The target is a GGDEF domain-containing protein from Acinetobacter.

Target sequence: MVSDKPGTVHQFQYDSLTQLPNRHYFYETLFKLYNGSTTSAAVLFLDINNFNQINNQFGHLIGDEILRDSSHCLIDILPEHAFVSRLGGDEFAVILTGSYTQAELENFCEKIHNCYAATFTYEQQQVSLNVSIGVALTEYAKTPENLIADVDRAMLKAKRDKIKWYISPQSNIDFLTSLNGGDSYC

Starting minibinder: SVERVRRQLQQIIRELAAHKADVAESVRNDKASREERAAQAKKDSGLIRFYQVHVGLWAPRLRDAIAAQ

Computed backbone of the complex, before any changes:
């Protein structure tokens, strides 16, 4: 089974806790998107705020159950074509191929937020999670390196400002708002 | 916390090292055609850059977490 060669791609494509694609598989998927197709995609980074506090309060076994439940919830509420991955710790990433309006992106973010905010019950205690979501679109990031940086910055912005989600400025208003074709002095 | 951020950064660095080791092993034992090897090399180096970007994003987070301690 895995008796002879450490580091085979199949052994390192999946997260052992959640069985989701891992960080390496996420990178492979992003690479293929940029190098094999003209298909646009939305990429989301998710971070469970205060996950260390949850582990400290409830123990690591309950923390692990929360991570597993998070993976099931993401799969259940997202379209079948969504690529859902766990990057490590309490961080998840989603790739949604296709073109989406800002309203559609916000709807995905609201569904994800509500899925986590819905109370989880462990040992008769209710646990509600708070996630920070960053969003970036591949069509507004010329390289996958720029996409990764844009979505990560958006997630940190959401976390810092204590808001549910934030769409990268490069993927938002600056490219969609042209009033009367008049640029200012720039 | 500092320990969470340190653990995440260390994990990314370990994953990068593991990927580099897989790349080195693949080159030594690969029987694929010239075209297949070139495509794999492009993918392998691309993924190294993605890991490096993530290390670059997490390293300042560790510095900031230590400063806030």

None of these binders has been made or tested, so every structure and binding effect is a computed prediction.

## Round 1

Binder E15 forms a salt bridge with target R23, while binder R61 pairs with target D152 and rests against L156. What follows from the replacements E15→Q and R61→E?

Prediction: Predicted affinity decreases sharply, and no reliable bound arrangement emerges. Removing one charge pair and placing an acid near D152 could both contribute. The starting design remains the current lead.

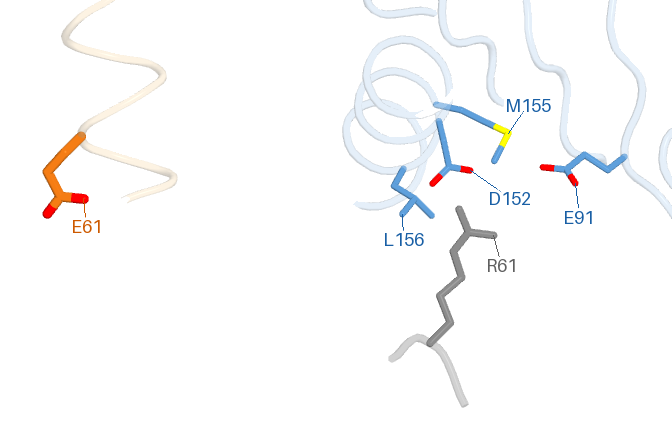
R61→E overlaid on the earlier pose, with the old side chain gray, the new one orange, and target E91, D152, M155 and L156 blue. In every panel, a dashed line is a polar contact in that particular model; the description keeps to bonds found in a majority of the models.

## Round 2

Binder R7 has no lasting target contact, and binder E25 only grazes target K5. What do R7→K and E25→Q do?

Prediction: Predicted affinity is essentially unchanged, and neither replacement is kept. Neither new side chain holds a contact, which probably explains the indifference.

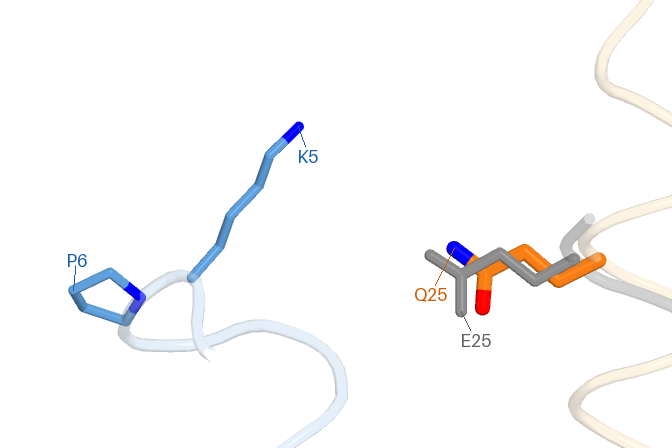
E25→Q beside target K5 and P6.

## Round 3

Binder R4 touches target N52 and pairs with D90, near the like-charged K159. Binder L47 lies against target H24, Y27, E28 and F31. How do R4→I and L47→K fare?

Prediction: There is a large decrease in predicted affinity, so the current lead stands. No convincing complex forms, plausibly because a salt bridge disappears while a charge enters a largely aromatic patch.

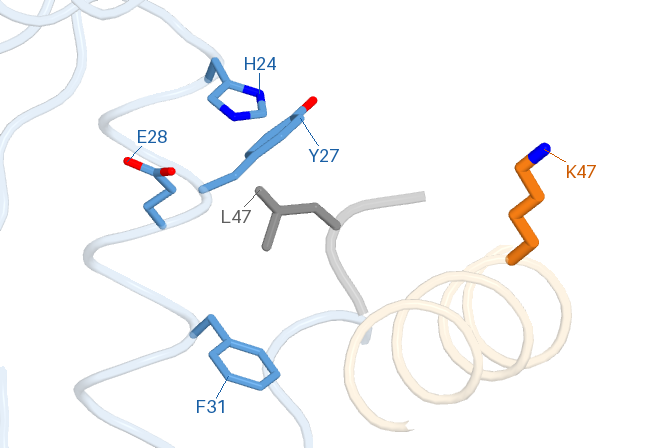
L47→K overlaid on the earlier pose, with target H24, Y27, E28 and F31.

## Round 4

Near L47, binder Y51 leans on target R23 and Y27 and hydrogen-bonds to H24. What if the replacements are L47→S and Y51→D?

Prediction: Predicted affinity decreases greatly, and both are dropped. The binder's placement becomes uncertain; these short, polar side chains probably cannot cover the surface around target Y27.

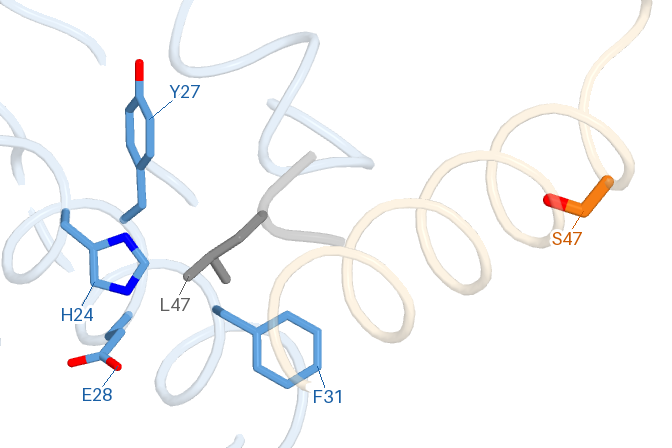
L47→S on the earlier pose, facing target H24, Y27, E28 and F31.

## Round 5

Binder K43 pairs with target E28 and touches F31, while binder L57 meets target D152. Where do K43→E and L57→S take the design?

Prediction: A steep decrease in predicted affinity rules the pair out. There is no dependable pose to inspect, but repulsion from E28 and lost leucine packing are both plausible causes.

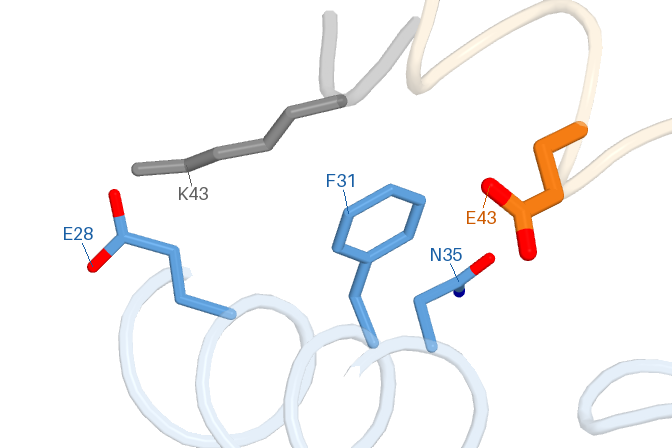
K43→E on the earlier pose, near target E28, F31 and N35.

## Round 6

Binder D22, in the first helix, only brushes target G7. Does D22→S matter?

Prediction: Predicted affinity increases, and S22 joins the current lead. The serine makes no persistent target contact, so the contacts do not explain the gain.

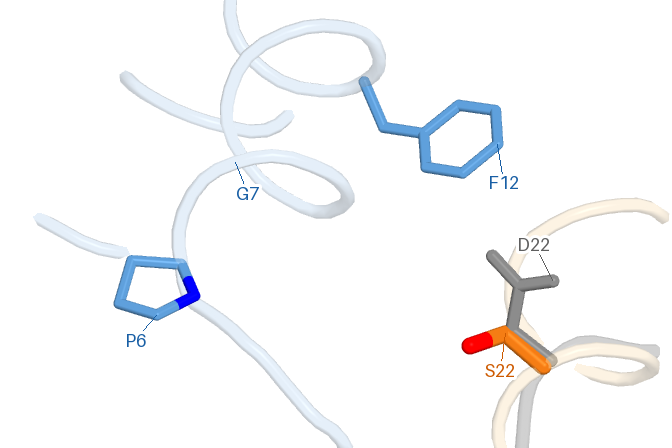
D22→S near target P6, G7 and F12.

## Round 7

Binder F50 sits among target Y27, F31, P144, E145 and I148, sharing the first two with binder L47. What comes of L47→S with F50→N?

Prediction: Predicted affinity decreases markedly, leaving the current lead in place. The binder finds no well-defined position, probably because two hydrophobic anchors become small and polar together.

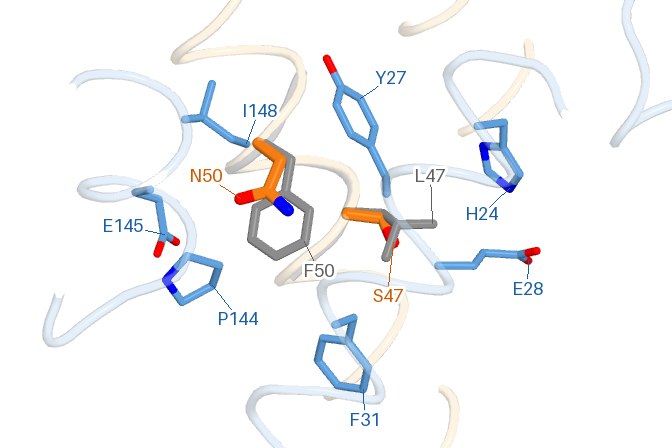
F50→N and L47→S on the earlier pose, with target Y27, F31, P144 and I148.

## Round 8

Binder E15 and Y51 both meet target R23, and the tyrosine also reaches H24 and Y27. How does the design respond to E15→Q and Y51→S?

Prediction: The pair brings a large decrease in predicted affinity and is discarded. No trustworthy pose emerges. Losing the ring may uncover this patch, though the two effects cannot be separated.

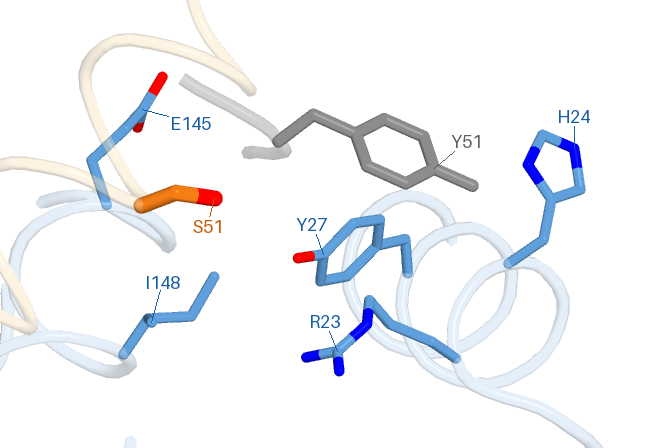
Y51→S on the earlier pose, beside target R23, H24 and Y27.

## Round 9

Binder L47 and F50 jointly cover target Y27 and F31. What about L47→E with F50→M?

Prediction: Predicted affinity decreases strongly, and the current lead stays. Binder E47 touches only the like-charged target E28, while binder M50 contacts target Y27, L30, F31, P144 and I148. Repulsion and lost packing at position 47 seem the likelier cause.

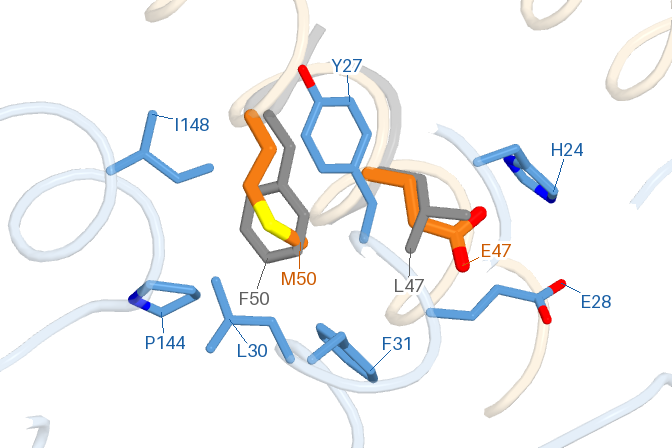
F50→M and L47→E among target Y27, E28, L30, F31 and I148.

## Round 10

At the same two binder positions over target Y27 and F31, what happens when L47→E accompanies F50→Y?

Prediction: Again predicted affinity decreases greatly, and neither is retained. The bound arrangement is unresolved. An acid near target E28 remains suspect, so tyrosine's own effect is unknown.

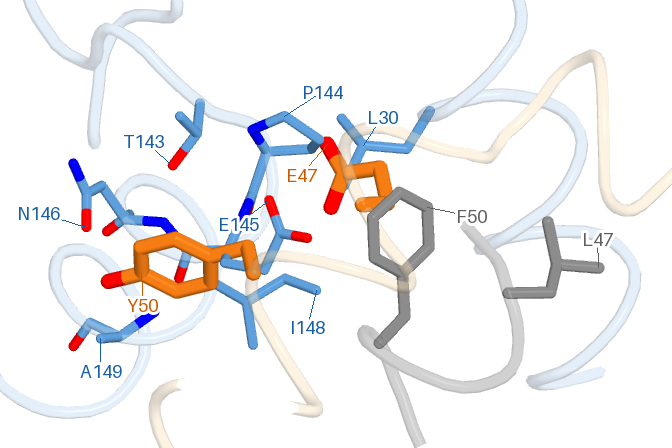
F50→Y and L47→E on the earlier pose, with target L30, P144, E145 and I148.

## Round 11

Binder H19 rests on target H24, while D30, in the binder's loop, has no regular target partner. What do H19→F and D30→S bring?

Prediction: Predicted affinity increases greatly, and both enter the current lead. Binder F19 touches target F12 as well as H24. Elsewhere, binder R4 gains a salt bridge to target D47, and binder L47 loses target H24. Broader aromatic packing may explain the gain, although neither replacement is tried alone.

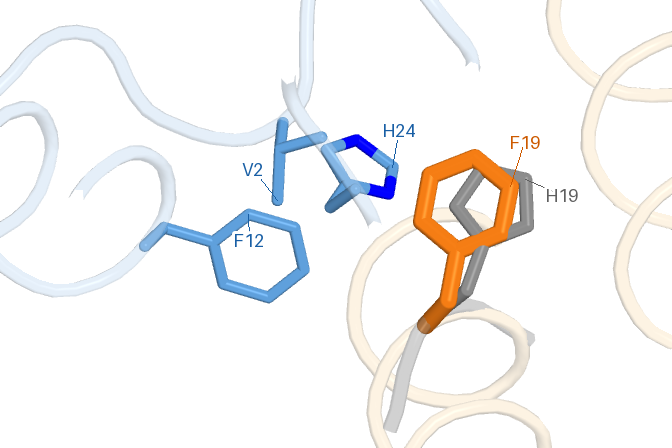
H19→F with target V2, F12 and H24.

## Round 12

Binder Q8 now skims the target's G88, G89 and D90, and binder E15 still pairs with target R23. How do Q8→M and E15→K play out?

Prediction: Predicted affinity decreases steeply, so both are set aside. The binder cannot be placed with confidence. Lysine may repel R23, and methionine may suit the exposed backbone near G88 poorly.

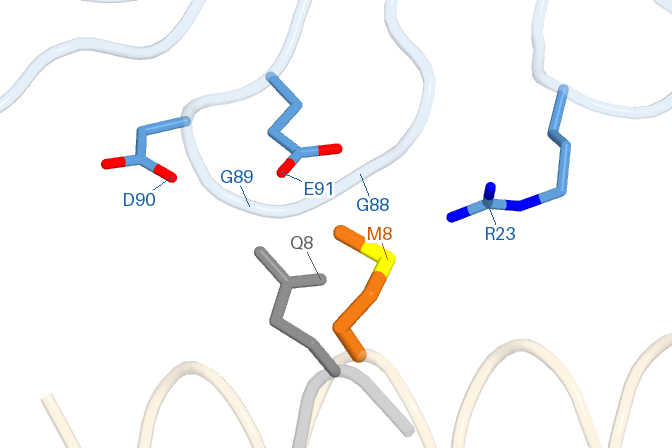
Q8→M on the earlier pose, near target R23, G88, G89 and D90.

## Round 13

Suppose only binder E15, the partner of target R23, changes. What does E15→F do?

Prediction: This replacement alone decreases predicted affinity sharply, and E15 stays. No reliable pose results. Perhaps a bulky, rigid ring fits poorly beside R23 and offers nothing in return for the salt bridge.

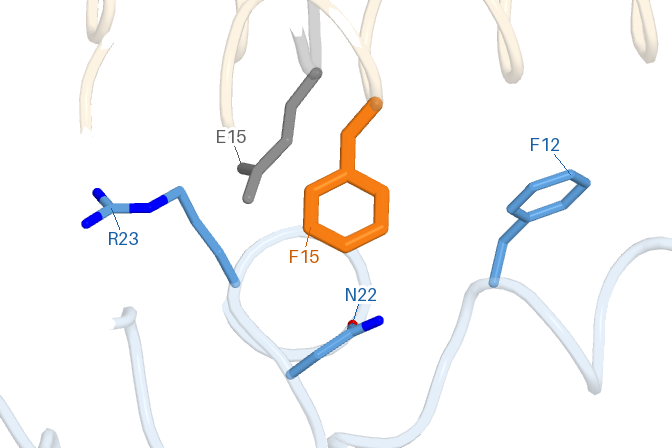
E15→F near target F12, N22 and R23.

## Round 14

Binder F50 contacts target Y27, F31, P144, E145 and I148. One turn along, binder H54 hydrogen-bonds to target R23 and Y27 and lies against Y27, F45 and I148. What is the effect of F50→M with H54→S?

Prediction: An increase in predicted affinity carries both into the current lead. Binder M50 gains target L30 and gives up E145, while binder S54 keeps only the hydrogen bond to Y27. Binder R4 loses its bridge to target D47. Flexible methionine may settle better beside a smaller neighbour, but the credit belongs to the pair.

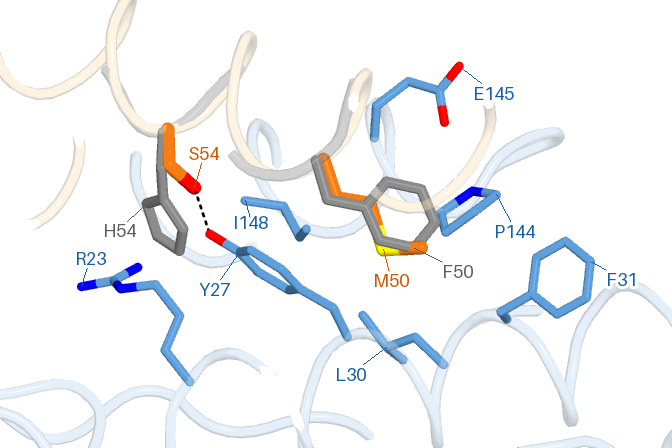
F50→M and H54→S among target R23, Y27, L30, F31 and I148.

## Round 15

Binder R4 pairs with target D90 near K159, and binder L47 covers target Y27, E28 and F31. What results from R4→M and L47→A?

Prediction: Predicted affinity decreases heavily, and the current lead holds. Binder M4 touches target F51 and N52 but forms no salt bridge, and binder A47 scarcely reaches target H24 and Y27. Position 47 probably needs bulk as well as nonpolar character, though the lost charge may also count.

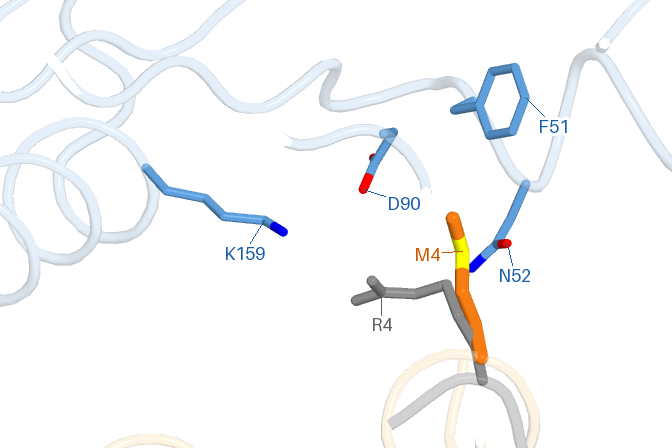
R4→M with target F51, N52, D90 and K159.

## Round 16

Binder E15 bridges to target R23, and binder K42 hydrogen-bonds to target N35. How do E15→M and K42→D compare?

Prediction: Predicted affinity holds about steady, and the pair is not adopted. Binder M15 lies against R23, while binder D42 just grazes target F31. Methionine packing along the arginine may offset the missing salt bridge.

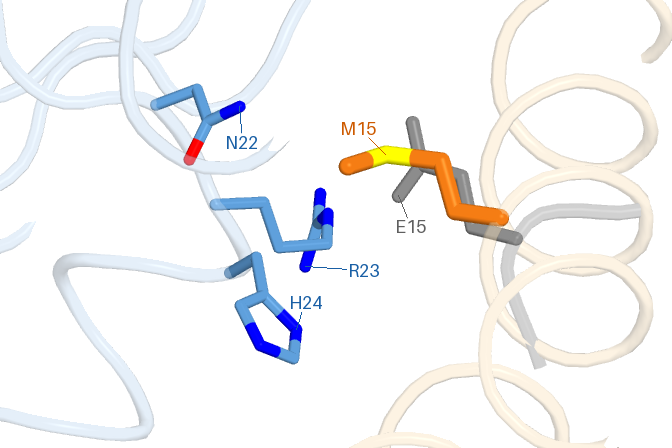
E15→M beside target N22, R23 and H24.

## What the predictions favor

The best design carries D22→S, H19→F, D30→S, F50→M and H54→S. Its interface is confidently modelled, and its predicted affinity is far above that of the start.

Final sequence: SVERVRRQLQQIIRELAAFKASVAESVRNSKASREERAAQAKKDSGLIRMYQVSVGLWAPRLRDAIAAQ

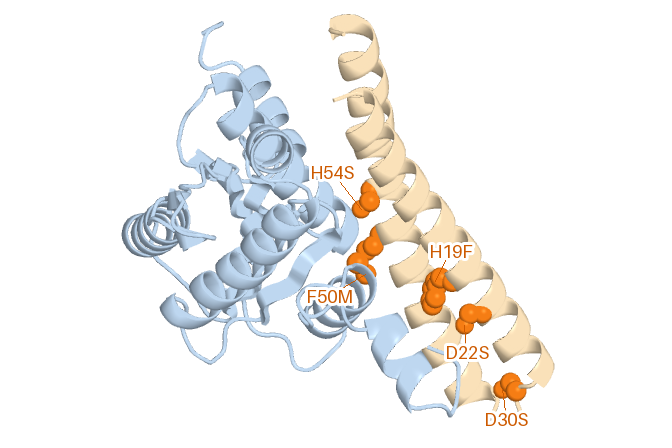
The final complex, with the target pale blue, the binder pale orange and the replaced side chains as orange spheres.

The predictions favor hydrophobic cover over target Y27, F31 and I148. The binder's second helix supplies it with leucine at 47, tyrosine at 51 and, preferably, methionine at 50 paired with serine at 54. On the first helix, phenylalanine at 19 is favored, at least alongside loop S30, as is serine at 22, which touches target V2 in the final model.

Around this core, binder R4, E15, K43 and R61 complement target D90, R23, E28 and E91/D152, respectively. Position 15 also appears to accept methionine, so its salt bridge is not indispensable. Although most of the evidence comes from paired replacements, the predictions argue against small or charged residues at 47, short polar ones at 50, 51 or 57, phenylalanine at 15, and charge reversals at 15, 43 or 61.